The binder, a nanobody, covers a patch of a DUF374 domain-containing protein made mostly of loops, where glycines and small nonpolar side chains leave backbone within reach and acidic residues lie nearby.

Target sequence: MGERTWYPAGRAVGLLLRAWRLTVRVEARNREVLTSPYVLALWHGRMIGSLMDNFDTGCVAMVSRSNDGALAAGIAEQLGIVAARGSSSRGGREALSEMEDMMRGGAVPFGALTVDGPRGPWREVKPGVIALARRLRAPLIPITFSCRRAWVLRSWDRMVLPRPFAKVVVAYGEPWPPERLAGESTDVLRGVAQAINALTASLDREVAGRELWPPA

Starting nanobody: EVQLLESGGGEVQPGGSLRLSCAASGFTVSGSHMSWYRQAPGKQREWVSTIFGGGITIYAESVKGRFTISRDNAKNTLYLQMSSLRAEDTAVYYCAKRKGLSIPVTNPESLYWGQGTLVTVKP

Predicted complex (target, then binder):
């Protein structure tokens, strides 16, 4: 029912994102750390510019089976990204298992998770990212982006949108190897959040000349 | 319409090398997600390597460090460079192309297949 209207709308949004991508110049930092398999970890509010370095990668991202999930699946498919979908509102565990199966089977080269989404709280890492990386024995790699000319939305995630014709810089952080992820859960979650925040603040200062978000 | 034609198989001594080719038609190899699989006699077909549309490559653990997947966009051809070959690498090797990202890879209809090329590593 909702798939009939929301999925095609998602594909249309994906085309708009491709057109948007053509108006900006994208530069990547530290991409050489990416050796498959891995799990990218990012704040929900920094996903748009980060996505612009990742079209057509075949990576897997989690989406819900709701109307919002159908929209997200349409976007992902248009952009050459695989959507792993759960069965219900608590389908996060099922979607995580689907991502694991795809990564083990060679269907996708890596997974990507917005670690504070889909509902926040803003800049709080959910354990699901850690669980996935641990099960796969895969490194967890922070990713973010910044740009000099951006819109910053007032939404829960303070989403950053690059303005057309901006320079977008996407940065990959130092990998967290699986053995580092095996530590005490609270310490690991806090450490990952700190890593993403430090990468984001540093990149904002370099690229935008100021931090786009208030200090964490 | 989509056609995949493998070549380059043959007999080789242990430790030897071969380069497999997969000539593609009906689509462009550039920007496509493509894979090599293999099937030993009496065994199930197993995944060997994938190159994704953006150029990322991944390998099964059993071949990592010995095999290299690549493509030549001008020739619209996928390659598998195999080195340090072992007896257990003996199999029919298949080129495969994903039909789409929304079709699960485990679905038998999720891939277009070539006819295969036989690689035999002599004892």

Residues are numbered sequentially along each chain, with no antibody scheme. At the start, the binder's CDR2 lies across target loop segments D56 to G58 and G106 to P109, while CDR3 reaches target E77, G80 and A107. All structures here are computed, and every verdict on binding comes from a prediction about the interface, not a measurement. Each step changes the parent, meaning the best design so far.

## Step 1

What happens when the binder takes G53->L and I56->R in CDR2, with L101->F in CDR3?

Prediction: Predicted binding is weaker, and the starting design remains the parent. In it, G53 grazes target D56, I56 rests on target T57 and P109, and L101 meets target G80. The variant has no reliable pose. A charged arginine may fit poorly where isoleucine makes nonpolar contact, but any of the three changes could be responsible.

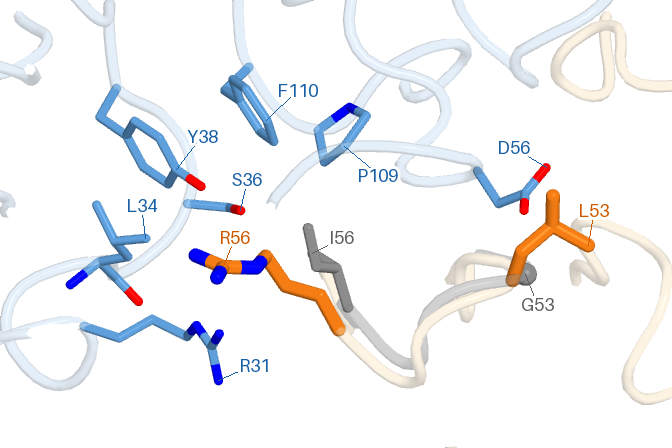
I56->R and G53->L are overlaid on the parent's pose, with old side chains gray, new ones orange, and target residues including D56, P109 and F110 blue. These views use one predicted model apiece and draw its polar contacts as dashes; the discussion ignores those that don't recur across predictions.

## Step 2

How does I103->E in CDR3 affect binding?

Prediction: Predicted affinity falls, so the change is dropped. Binder I103 has no lasting contact with the target, and the glutamate variant cannot be placed with confidence. The contacts do not explain this loss.

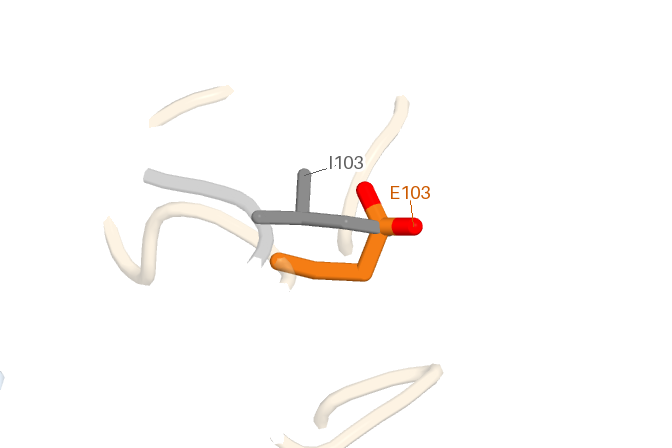
I103->E is overlaid on the parent's pose, with no target residue near enough to draw.

## Step 3

What follows from R98->L in CDR3?

Prediction: The variant is predicted to bind more weakly, and the parent stands. Binder R98 hydrogen-bonds to the backbone of target A107. A leucine side chain cannot make that bond, which may be why no dependable pose emerges.

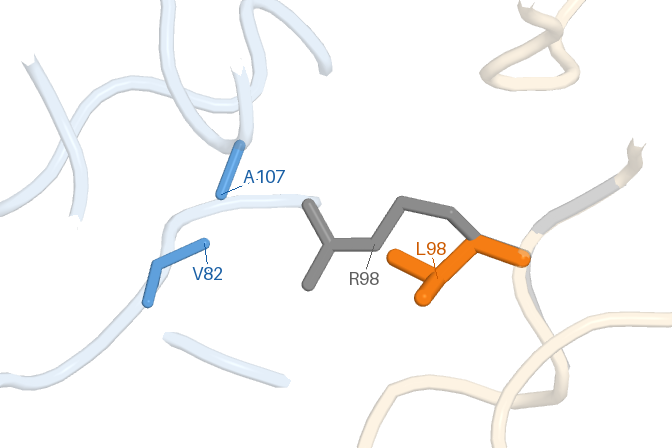
R98->L is overlaid on the parent's pose beside target V82 and A107.

## Step 4

What does G100->R do in CDR3?

Prediction: Predicted binding is stronger, and this design becomes the parent. The glycine has no steady partner on the target, whereas the arginine forms a salt bridge with target E77, on a helix. A long, positive side chain apparently reaches an acid that glycine leaves unused.

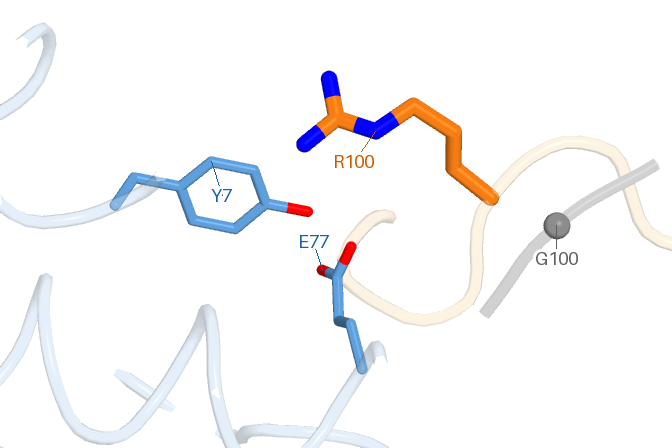
G100->R is shown with target Y7 and E77.

## Step 5

How does the design fare with F52->M in CDR2?

Prediction: Predicted affinity falls sharply, and F52 is kept. Its ring lies against target T57, G58, A107, V108 and P109, spanning both loop segments. With methionine, the binder's placement is uncertain. Since both residues are hydrophobic, the site probably depends on the ring's broad, rigid shape.

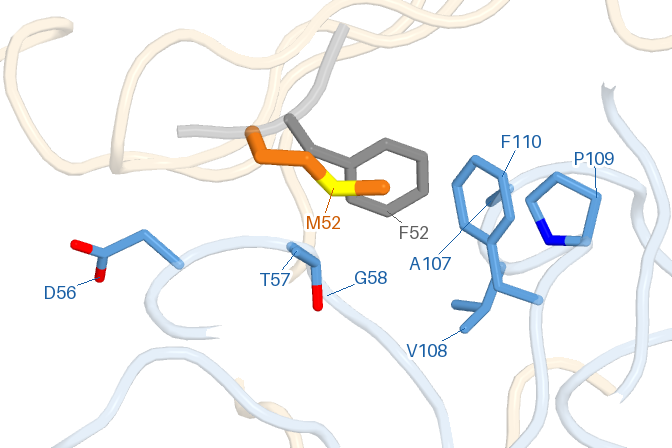
F52->M is shown among target T57, G58, A107, V108 and P109.

## Step 6

What is the combined effect of F52->Y and I58->Y in CDR2 and R100->L in CDR3?

Prediction: This design is predicted to bind much more weakly and is set aside. In the parent, F52 spans the two loops, I58 touches target G106 and P109, and R100 pairs with target E77. Leucine cannot keep that salt bridge, and the tyrosines may crowd the loops. No trustworthy pose results, and the effects cannot be separated.

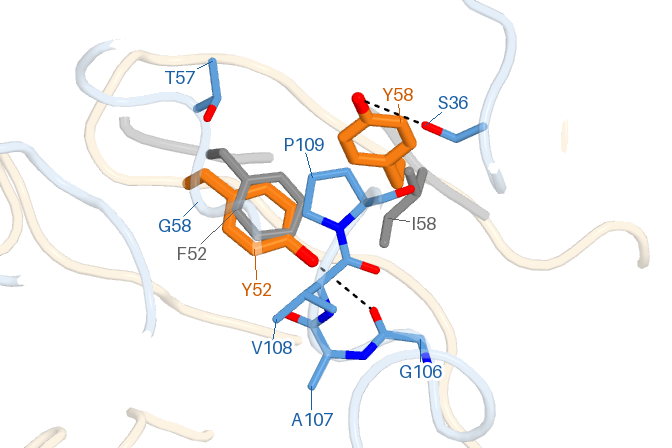
F52->Y and I58->Y are shown near target T57, G58, G106 and P109.

## Step 7

What happens with R98->D, R100->E and V105->T, all in CDR3?

Prediction: Predicted binding is far weaker, leaving the parent in place. There, R98 only brushes target V82 and A107, R100 pairs with target E77, and V105 sits on target A107. The variant has no clear placement. Repulsion between the new E100 and target E77 is a plausible cause, though the other changes may contribute.

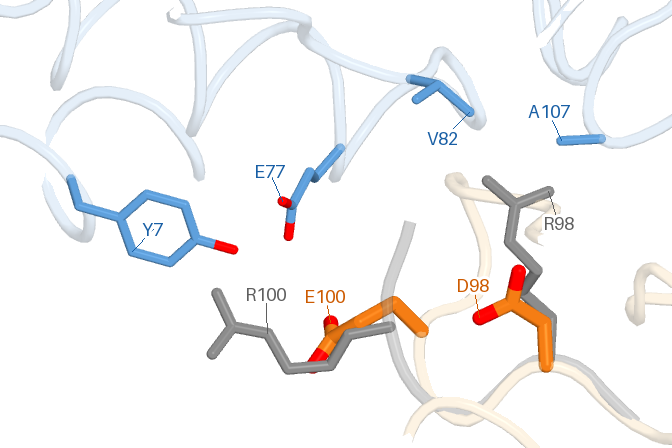
R100->E and R98->D are overlaid on the parent's pose with target Y7, E77, V82 and A107.

## Step 8

How does binding respond to G54->E in CDR2?

Prediction: Predicted affinity falls steeply, so the glycine stays. Binder G54 and target D56 share a hydrogen bond between their backbones, while the variant gives no reliable pose. Glutamate may disturb a backbone shape that glycine adopts easily, and it would bring negative charge near the target's aspartate.

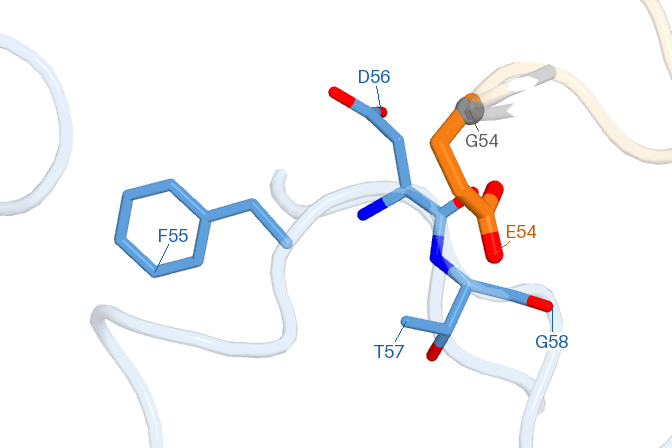
G54->E is overlaid on the parent's pose beside target F55, D56, T57 and G58.

## Step 9

What comes of L101->P together with V105->P in CDR3?

Prediction: The design is predicted to bind much more tightly and becomes the parent. Binder L101 touches target E77, G80, I81 and V82, of which P101 keeps only the first two. Binder P105 rests on target A107, as valine does. Elsewhere, binder I56 gains target F110, binder T50 loses its hydrogen bond to the backbone of target G106, and binder F52 loses target A107.

These contacts do not account for the gain. Proline restricts the backbone, so one or both changes may hold CDR3 in a shape that suits the target.

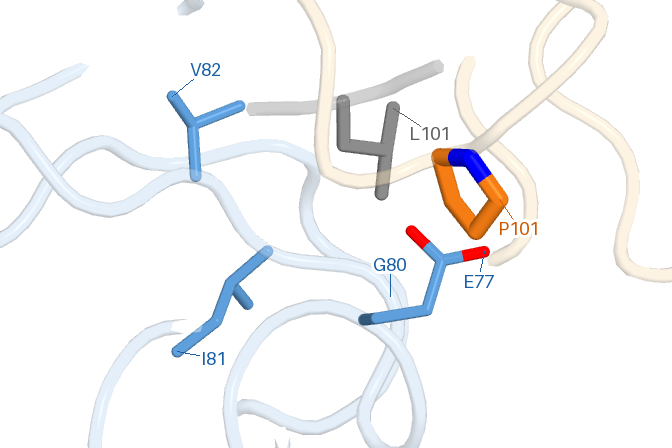
L101->P is shown with target E77, G80, I81 and V82.

## Step 10

What do G53->E and G54->Y do side by side in CDR2?

Prediction: Predicted binding is much weaker, and neither change is kept. The parent's G53 lightly touches target D56, and its G54 bonds to that residue's backbone. The variant cannot be reliably positioned. An acid facing the aspartate and a bulky ring replacing glycine are both reasonable suspects.

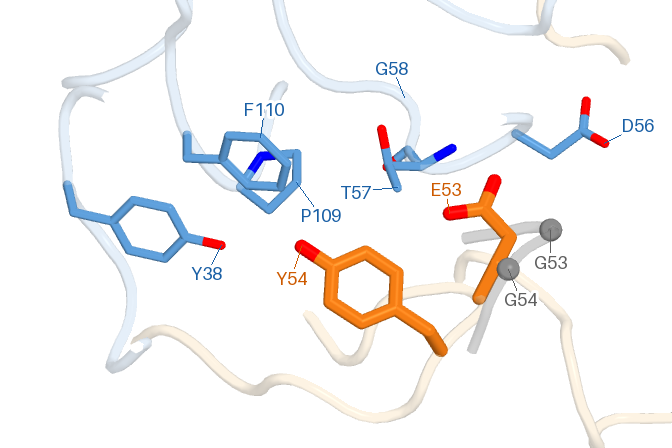
G54->Y and G53->E are shown near target D56, T57, G58 and P109.

## Step 11

What is the effect of F52->K in CDR2?

Prediction: Predicted affinity falls a long way, and the parent is retained. Its F52 contacts target T57, G58, V108 and P109, whereas the lysine variant finds no convincing pose. Like methionine, lysine lacks the flat ring, and burying its charge against these uncharged residues is probably costly.

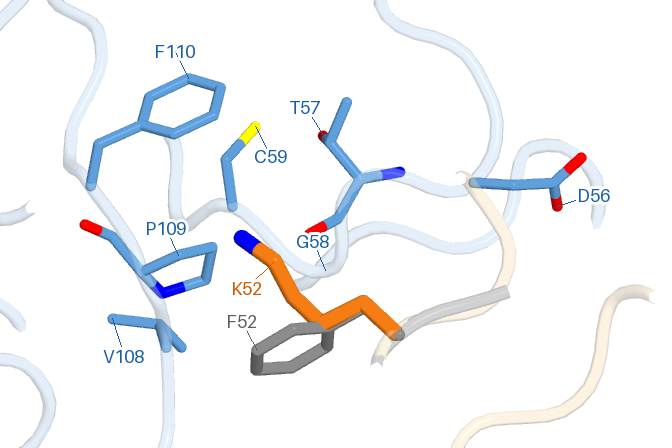
F52->K is overlaid on the parent's pose among target T57, G58, V108 and P109.

## Step 12

How do G53->R and I58->T in CDR2 work together?

Prediction: The variant is predicted to bind far more weakly and is discarded. Where glycine grazes target D56, R53 lies against it and forms a salt bridge, but also approaches the positive target R18. Binder T58 keeps isoleucine's contact with target P109, and binder I56 loses target F110. Charge repulsion or the smaller, more polar threonine could explain the loss, and this step cannot distinguish them.

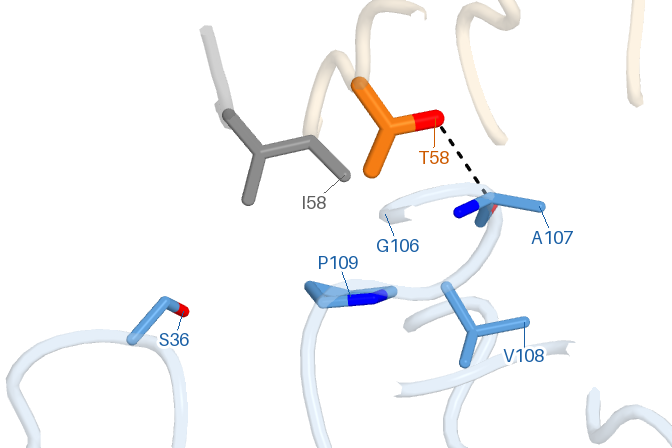
I58->T is shown with target S36, G106, A107, V108 and P109.

## Step 13

What happens when G53->R in CDR2 accompanies P101->L and P104->A in CDR3?

Prediction: Predicted affinity rises, and all three changes pass into the new parent. Binder R53 again pairs with target D56 near target R18. Binder L101 keeps proline's contacts with target E77 and G80 and adds a backbone hydrogen bond to that glutamate. Binder A104 retains target M102 but gives up target V82. Meanwhile, binder R100 gains packing against target Y7, and binder H33 and I56 lose target D56 and F110, respectively.

No single change can claim the gain. Still, R53 is evidently tolerated here, which shifts suspicion in step 12 toward I58->T.

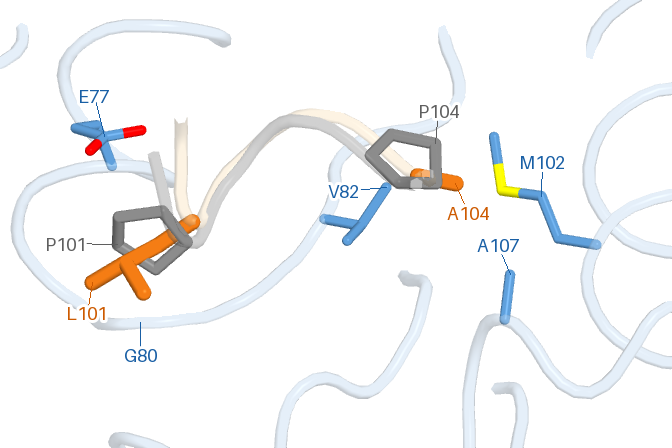
P101->L and P104->A are shown with target E77, G80, V82 and M102.

## Step 14

What results from I58->T in CDR2 with L111->Q in CDR3?

Prediction: Predicted binding is weaker, so the parent holds. Binder I58 lies on target G106 and P109, while T58 touches target A107, V108 and P109 and hydrogen-bonds to the A107 backbone. Binder R98 loses its own bond to that backbone. Binder H33 shifts from target G58 to G80, framework W47 gains target A107, and binder S102 gains a backbone bond with target A83. Neither residue at binder position 111 has steady target contact. The new contacts seem not to repay those displaced.

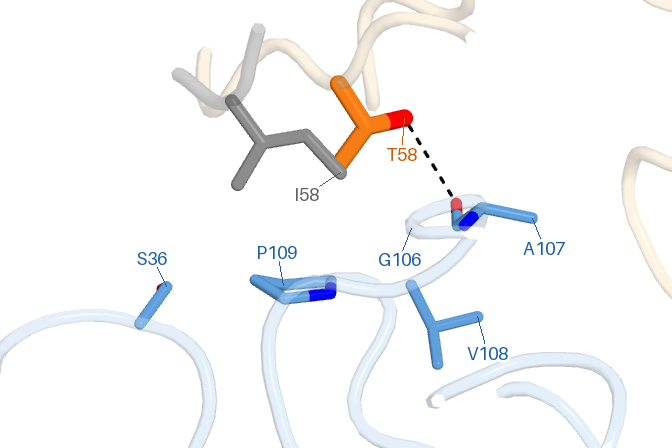
I58->T is shown beside target G106, A107, V108 and P109.

## Step 15

How does the binder fare with R53->H and I56->S in CDR2 and L101->N in CDR3?

Prediction: It is predicted to bind much more weakly, and the changes are dropped. The parent's R53 pairs with target D56, its I56 covers target T57 and P109, and its L101 meets target E77 and G80. The variant's pose is unresolved. Mostly neutral histidine is a poor salt-bridge partner, and the other two changes remove nonpolar surface, so several losses may add up.

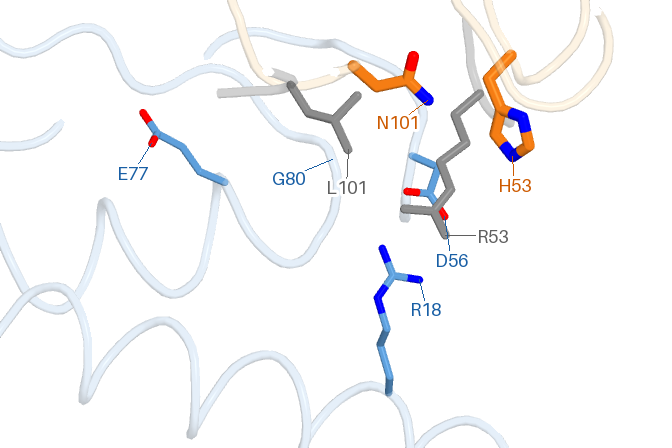
L101->N and R53->H are shown with target R18, D56, E77 and G80.

## Step 16

What do R100->S, A104->P and P105->V do in CDR3?

Prediction: Predicted affinity falls greatly, and the parent is unchanged. Binder R100 packs against and hydrogen-bonds to target Y7 besides pairing with target E77, while serine only skims that glutamate. Binder P104 touches target E98 as well as M102, binder V105 keeps target A107, and binder F52 regains it. Losing the arginine's contacts is the most visible explanation, although removing the proline at 105 may also matter.

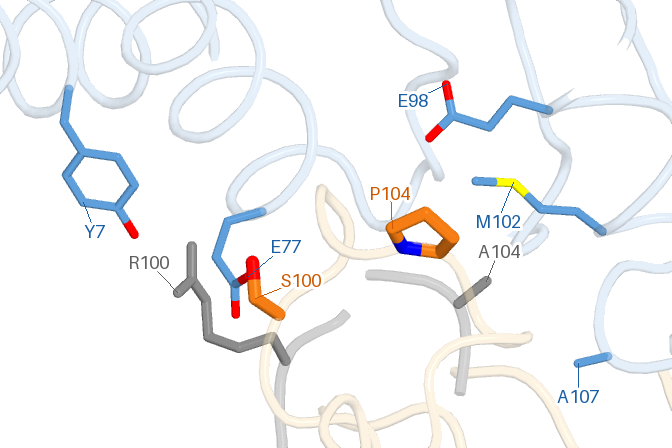
A104->P and R100->S are shown with target Y7, E77, E98 and M102.

## Step 17

What follows from V29->I in CDR1 with I58->T in CDR2?

Prediction: Predicted binding is weaker, and the parent stays. Neither residue at binder position 29 holds a target contact. Binder T58 trades target G106 for A107 and V108, and the other shifts of step 14 recur, including the loss of binder R98's hydrogen bond. The same pattern with a different companion change points to threonine as the likely cause, though it is never tested alone.

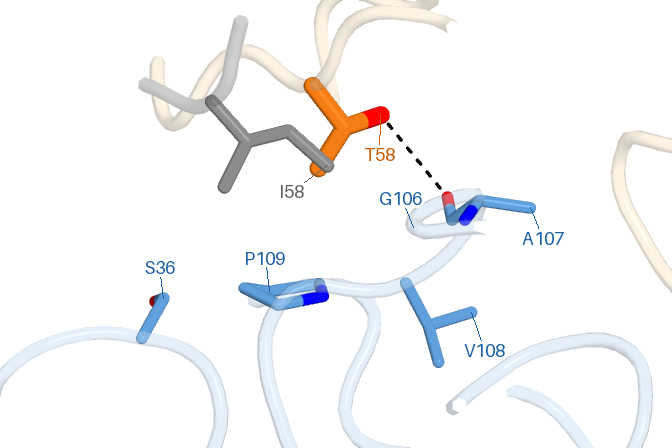
I58->T is shown near target S36 and G106 to P109.

## What the target wants

The best design comes from step 13. It carries G53->R, G100->R, P104->A and V105->P, and is predicted to bind much more tightly than the start, with a confidently modelled interface.

Final nanobody: EVQLLESGGGEVQPGGSLRLSCAASGFTVSGSHMSWYRQAPGKQREWVSTIFRGGITIYAESVKGRFTISRDNAKNTLYLQMSSLRAEDTAVYYCAKRKRLSIAPTNPESLYWGQGTLVTVKP

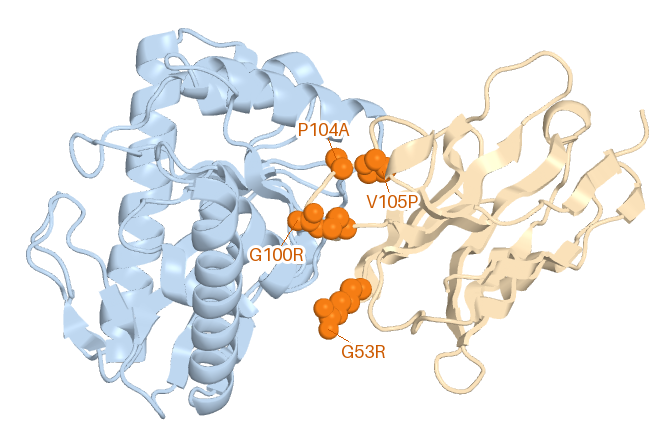
The final complex shows the target in pale blue, the binder in pale orange, and side chains that differ from the start as orange spheres.

In CDR2, the predictions favor phenylalanine at 52 across the target's two loop segments, glycine at 54 against the backbone of target D56, and probably nonpolar isoleucines at 56 and 58 around target P109. They also favor positive partners for the target's acids: arginine at 100 for target E77, which helps on its own, and arginine at 53 for target D56, which is supported only in combination. Elsewhere in CDR3, they favor arginine at 98 by the backbone of target A107. Leucine at 101, alanine at 104 and proline at 105 supply nonpolar contact, though their separate contributions are unknown.

The predictions argue against flexible replacements for binder F52, acidic residues near target D56 or E77 or at binder position 103, and probably threonine at binder position 58, even where it adds a hydrogen bond.